# Fitting a minibinder to a bacterial DNA repair protein

How can a small protein cover hydrophobic side chains while accommodating the charges right beside them? That is the problem posed by this site on bacterial methylated-DNA--protein-cysteine methyltransferase, where nonpolar residues lie among acids, bases and exposed backbone.

Target sequence: MNYYQYQTVLGLLTICEENDAVIAINVGHYSENKGEKRESELIRRTYKQFVEYLDGKRKVFDLPLSLKGTDFQKQVWQALRDIPYGETRSYKQIAVAIGNPKAVRAVGMANNRNPLLIVVPCHRVIGTDGKMVGYAAGMDKKEFLLRLEGSLL

Starting minibinder, 93 residues: GPRVTPEIKDGKARLVISDPEEYIAILVQRDGKFLLLFSRIPPEPEEGDNEPLLLAQYDGKKITYRVFAKSPADKDIARQALEAFEEIVRRLQ

Predicted starting complex, target first:
Amino acid sequence: MNYYQYQTVLGLLTICEENDAVIAINVGHYSENKGEKRESELIRRTYKQFVEYLDGKRKVFDLPLSLKGTDFQKQVWQALRDIPYGETRSYKQIAVAIGNPKAVRAVGMANNRNPLLIVVPCHRVIGTDGKMVGYAAGMDKKEFLLRLEGSLL
Amino acid sequence: GPRVTPEIKDGKARLVISDPEEYIAILVQRDGKFLLLFSRIPPEPEEGDNEPLLLAQYDGKKITYRVFAKSPADKDIARQALEAFEEIVRRLQ
Repeated sequence: MNYYQYQTVLGLLTICEENDAVIAINVGHYSENKGEKRESELIRRTYKQFVEYLDGKRKVFDLPLSLKGTDFQKQVWQALRDIPYGETRSYKQIAVAIGNPKAVRAVGMANNRNPLLIVVPCHRVIGTDGKMVGYAAGMDKKEFLLRLEGSLL
Repeated sequence: GPRVTPEIKDGKARLVISDPEEYIAILVQRDGKFLLLFSRIPPEPEEGDNEPLLLAQYDGKKITYRVFAKSPADKDIARQALEAFEEIVRRLQ
């Protein structure tokens, strides 16, 4: 397990990889920095794609990922990955997409537990009335990401 | 005190920040539109994420913005960032 950190406009970015797959991307204080601090080739590639995205030059990530969580969390996170750049979904739409239309609150909790900031695009989920609700990295950062993608007017 | 000024070269712009260990910006210029996020870097990494101070946008017709800065010092530097953004838009639109 390797991790490395980079200063970004969003904050201190921590990228973790294990067994040639990215397992975590977080911003801010990350108390789970386990393993070696080593800038592996996969970490450098992840960071490069992340910078390209923030610069508005990248819309799709091409990275090996390993999502760790419950079966329900993985279903939610996979549905998030299906949201195209520049589009949004409601929490209800995600609940319907995973075949559990009554699980709207649980979808929100899983969305907030997203292990791979931006690469799993939890920022693309908004309230039914088009208002931004809940975001682990902060609502101001969510607004920036949505405006960057052209999906918030 | 800290300063933020615009720099424009060959049709591309950036914010020049006198104190880059304390403040950070990203300016996205794409398809005649501009987006700025300007943030304060906390003095200790353990104190949390960068604090957004200003989010500003030019959509091809008008500038809109939100100021998140709360302290007088942060409000002053956010105002400078907004003025720099406005100058960039004026010169490059």

All structures and binding effects here are computed, not measured. Each trial mutates the working design, meaning the best variant so far, and is compared with it. Mutations always belong to the binder.

## Trial 1: I24V and R66Q

Per the model, binding moves downward after I24V and R66Q. On strand 3, the shorter valine keeps target V9 but loses T8. On strand 6, glutamine replaces a salt bridge to target E143 with a hydrogen bond. Either loss could be responsible.

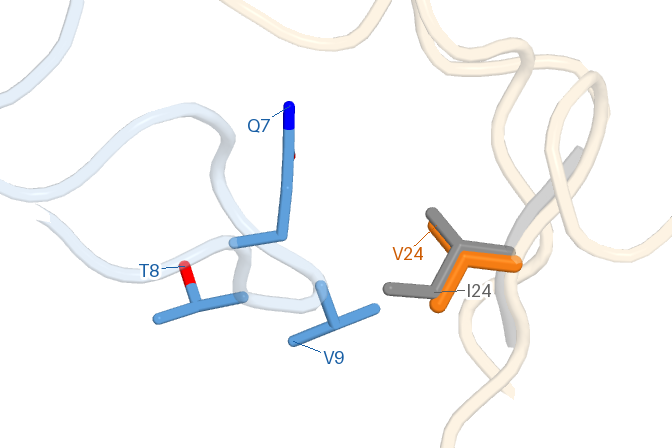
I24V beside target Q7, T8 and V9, with the old side chain gray, the new one orange and target residues blue. In every panel, a dashed line is a polar contact in that particular model; the text goes by what most predictions agree on, which may be fewer bonds.

## Trial 2: F68L

What F68L produces is much tighter predicted binding. Both side chains rest against target D140 from a loop, but elsewhere binder S39 gains a hydrogen bond to the target's V9 backbone, and binder I41 and P52 now meet target Q7 and K141, respectively. The smaller leucine may let the binder settle better. F68L joins the working design.

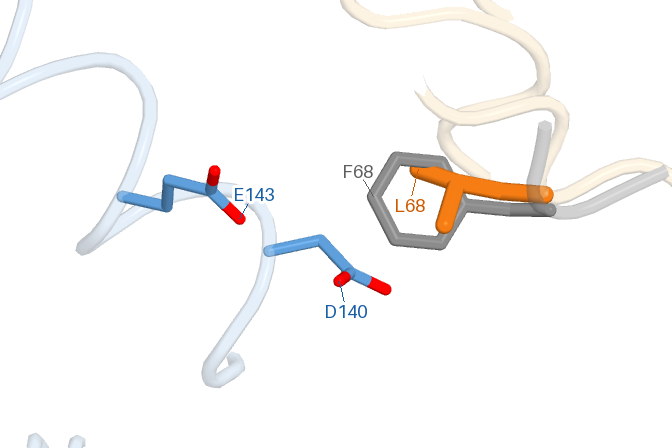
F68L beside target D140 and E143.

## Trial 3: R66I

R66I is likely a large setback for predicted binding. In the working design, binder R66 forms salt bridges with target D140 and E143, whereas isoleucine only grazes E143. A short, nonpolar side chain presumably offers these acids little.

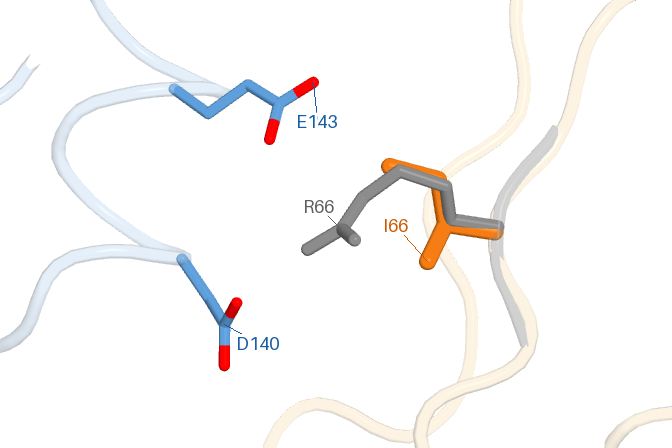
R66I beside target D140 and E143.

## Trial 4: I41L and P52R

Relative to the working design, I41L with P52R is predicted to strongly disfavor complex formation. The loop leucine still meets target Q7, and the strand 5 arginine gains salt bridges to target D140 and E143. However, packing against target K141 disappears, as do hydrogen bonds to the target backbone at V9 and L12. New charge pairs may not repay such disruption, though neither mutation is tested alone.

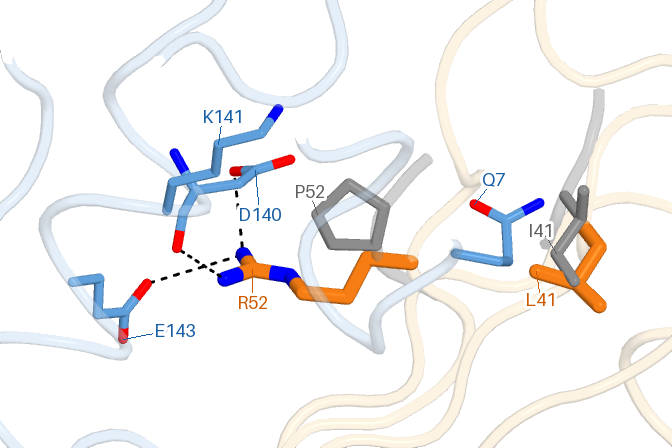
P52R and I41L with target Q7, D140, K141 and E143.

## Trial 5: R30W and L55I

If the binder undergoes R30W and L55I, the complex is expected to form less readily. On strand 3, tryptophan gives up arginine's hydrogen bonds to the target backbone at G56 and L148, making only glancing contact. On strand 5, isoleucine loses target F144. The individual costs are not separated here.

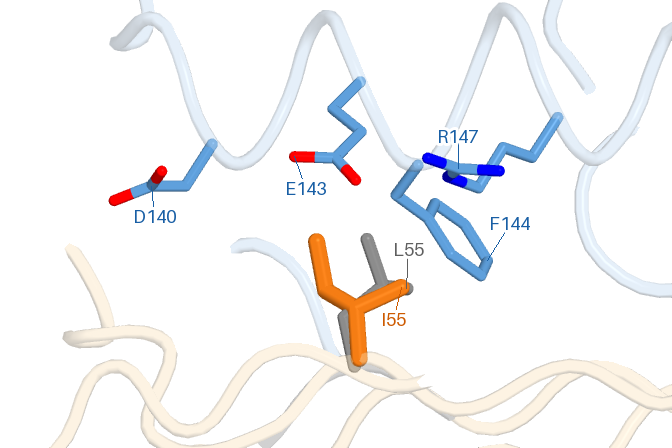
L55I beside target D140, E143, F144 and R147.

## Trial 6: L35I

Modelled binding falls after L35I. From strand 4, leucine lies against target F144, R147 and L148, while isoleucine reaches only F144. Branching closer to the backbone seems to leave part of this target helix uncovered.

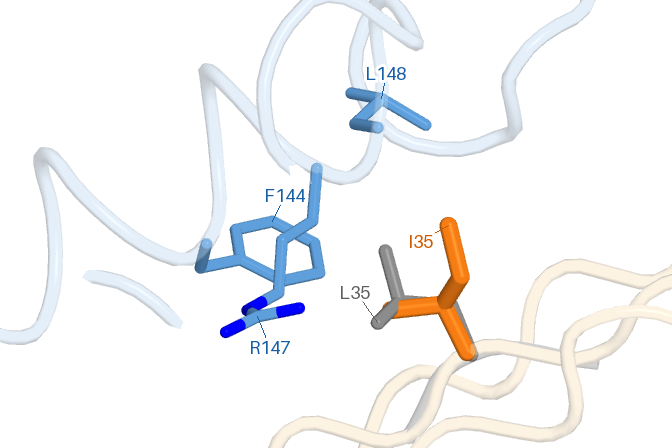
L35I beside target F144, R147 and L148.

## Trial 7: I24L and I26V

Together, I24L and I26V produce weaker predicted binding. Both sit on strand 3. Leucine adds contact with target Q7, but valine loses target L54 and F144, keeping only V9. Reduced reach into that hydrophobic cluster is a plausible cause, although either mutation may contribute.

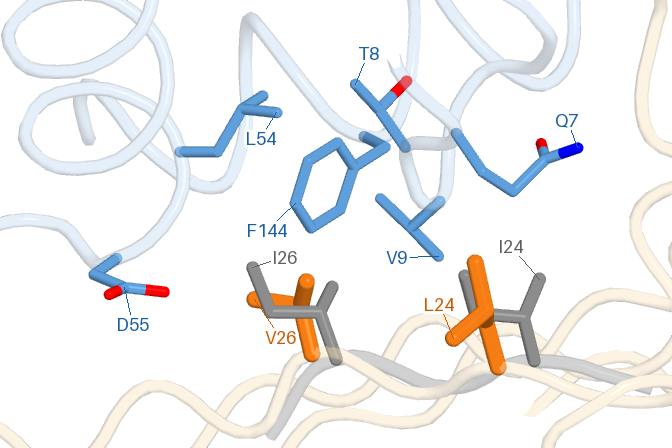
I26V and I24L with target Q7, T8, V9, L54, D55 and F144.

## Trial 8: I41Q

I41Q is likely a major setback, according to the model. Isoleucine sits against target Q7, which glutamine scarcely reaches, and hydrogen bonds to the target backbone at V9 and L12 vanish. The isoleucine may help position its loop and the neighboring strand.

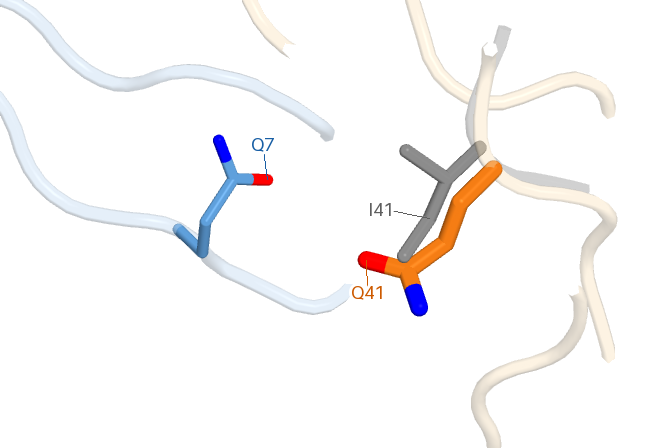
I41Q beside target Q7.

## Trial 9: L35M

Relative to the working design, L35M seems to strongly disfavor the modelled complex. Methionine touches target F144, R147 and L148 just as leucine does, so the contacts do not explain the drop.

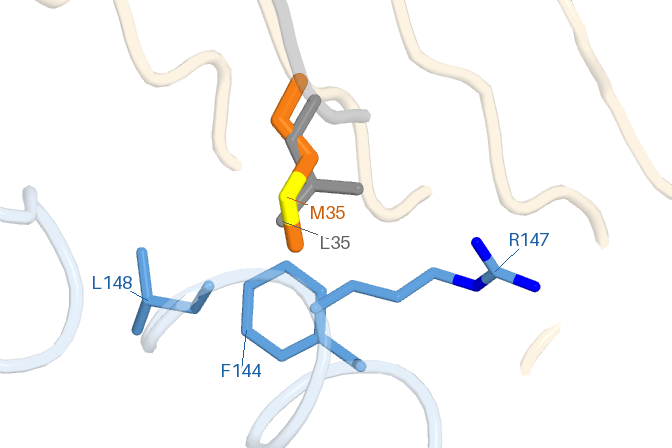
L35M beside target F144, R147 and L148.

## Trial 10: I24L

With I24L alone, the complex is predicted to form less readily. Contacts with target T8 and V9 persist, leaving no evident cause at the interface. Isoleucine's general preference for strands might matter. This result also cautions against blaming trial 7 entirely on I26V.

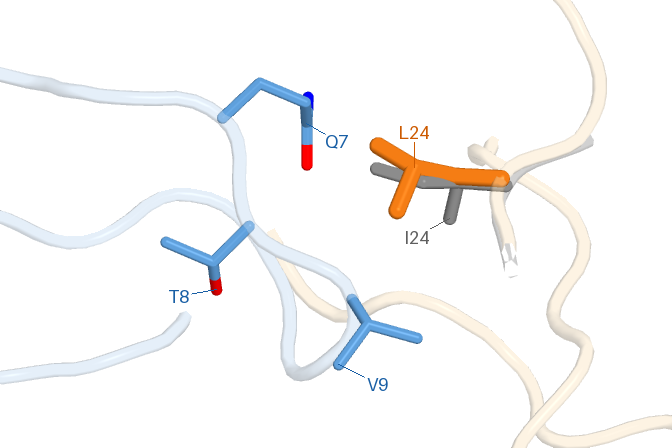
I24L beside target Q7, T8 and V9.

## Trial 11: I41T

Per the model, binding drops sharply after I41T. Threonine has no lasting contact with target Q7, and binder S39 and N50 lose hydrogen bonds to target V9 and K141, respectively. As with glutamine, a polar replacement appears to unsettle the surrounding interface.

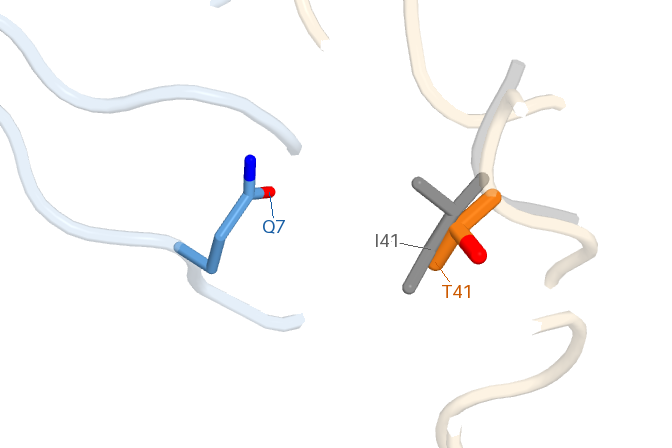
I41T beside target Q7.

## Trial 12: L68E

L68E produces much weaker computed binding. Leucine's contact with target D140 is lost, and glutamate finds no stable partner on the target. Repulsion between the acidic side chains is a reasonable explanation.

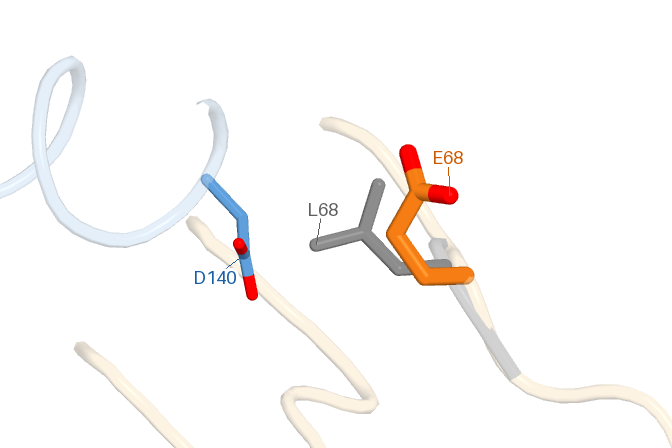
L68E beside target D140.

## Trial 13: I26Q

I26Q is likely an improvement in predicted binding. Glutamine retains isoleucine's contacts with target V9, L54 and F144, while binder I24 gains target Q7. Unlike valine, glutamine seems long enough to span the cluster, though why a polar group should suit it is unclear. I26Q is carried forward.

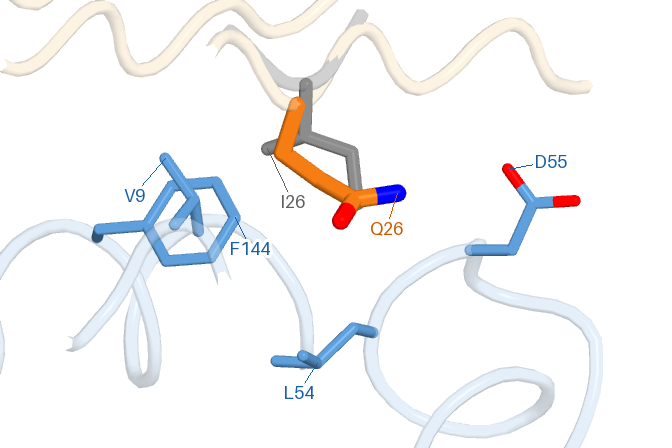
I26Q beside target V9, L54, D55 and F144.

## Trial 14: E22R and S39A

Relative to the working design, E22R with S39A is predicted to favor complex formation. Binder loop position 22 has no persistent target contact before or after. On strand 4, alanine surrenders serine's hydrogen bond to the target's V9 backbone and merely brushes that residue. These contacts do not explain the gain, and neither mutation can be credited alone. Both are kept.

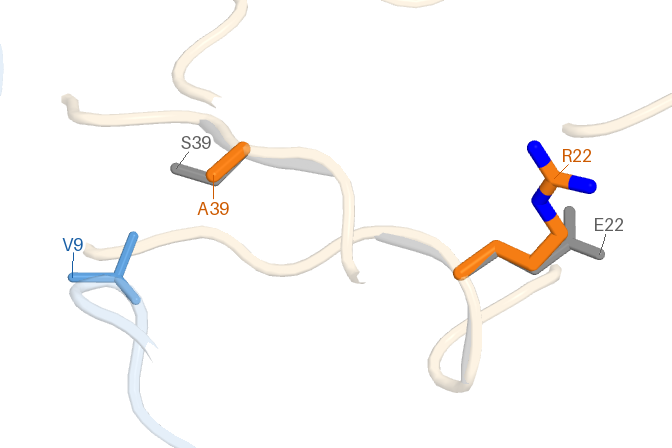
S39A and E22R with target V9.

## Trial 15: L55I

If the binder undergoes L55I, the complex is expected to form about as readily. Isoleucine keeps target E143 and trades F144 for D140. This points toward R30W as the liability in trial 5, although the working design has changed since then. Leucine stays.

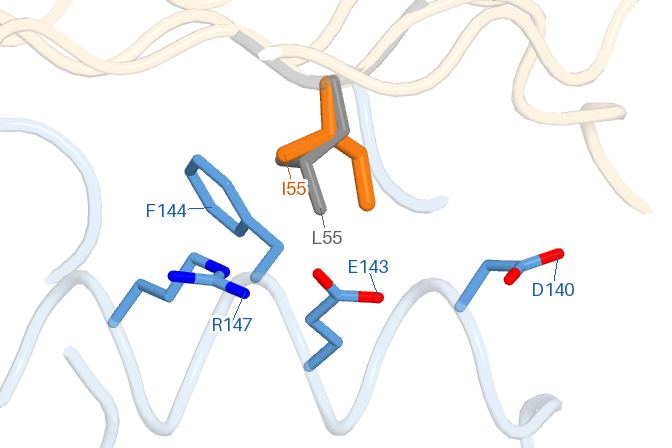
L55I beside target D140, E143, F144 and R147.

## Trial 16: A39M and N50L

Modelled binding moves downward after A39M and N50L. Methionine only skims target V9 and K141. In the binder's loop, leucine lies against target V9 and G11, but asparagine's hydrogen bonds to target Q7 and the T8 backbone are gone, as is the bond from its own backbone to target K141. Losing that network may be the cost, though the mutations are not separated.

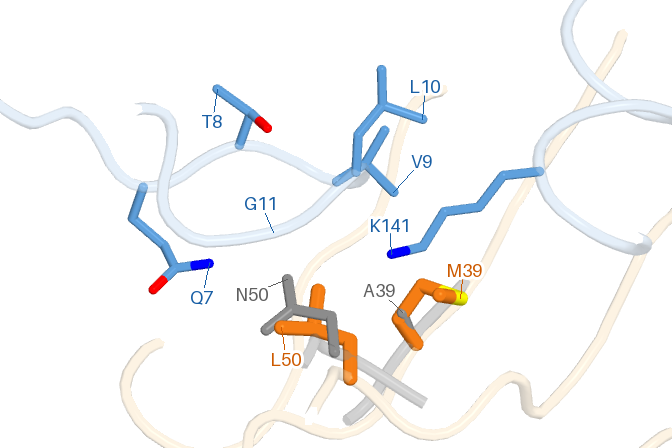
N50L and A39M with target Q7, T8, V9, L10, G11 and K141.

## What this target wants from a binder

The best design of the series comes from trial 14. It carries E22R, I26Q, S39A and F68L, and is predicted to bind far better than the starting minibinder.

Final sequence: GPRVTPEIKDGKARLVISDPERYIAQLVQRDGKFLLLFARIPPEPEEGDNEPLLLAQYDGKKITYRVLAKSPADKDIARQALEAFEEIVRRLQ

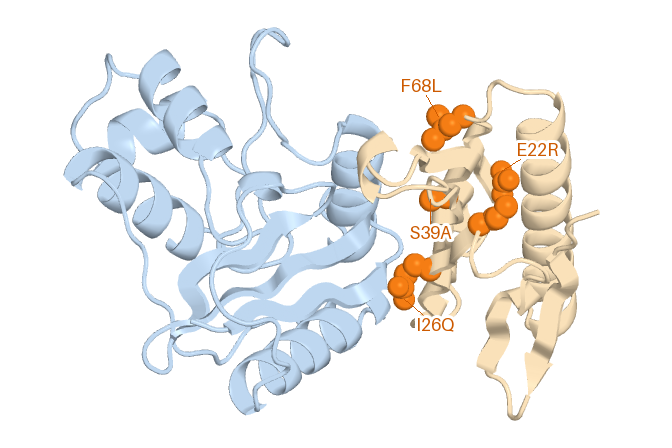
The final complex, with the target pale blue, the binder pale orange and the mutated side chains as orange spheres.

The predictions favor strands that cover the target's hydrophobic V9, L54, F144 and L148, using binder I24, Q26, V28, L35, L37 and L55. Shape appears important: position 24 prefers isoleucine, 35 prefers leucine, and 26 does best with glutamine, while 55 accepts leucine or isoleucine.

Around this core, they favor matched polar partners. Binder R66 pairs with target D140 and E143, binder D49 pairs with target K141, and binder R30 and N50 form hydrogen bonds to the target backbone. In the loops, binder I41 and L68 are favored as aliphatic residues, even though they face the target's polar Q7 and D140.

The predictions argue against polar replacements at binder position 41, an acid or a bulky ring at 68, and removing the charge at 66. More tentatively, they discourage exchanging the hydrogen bonds of binder R30 or N50 for hydrophobic bulk.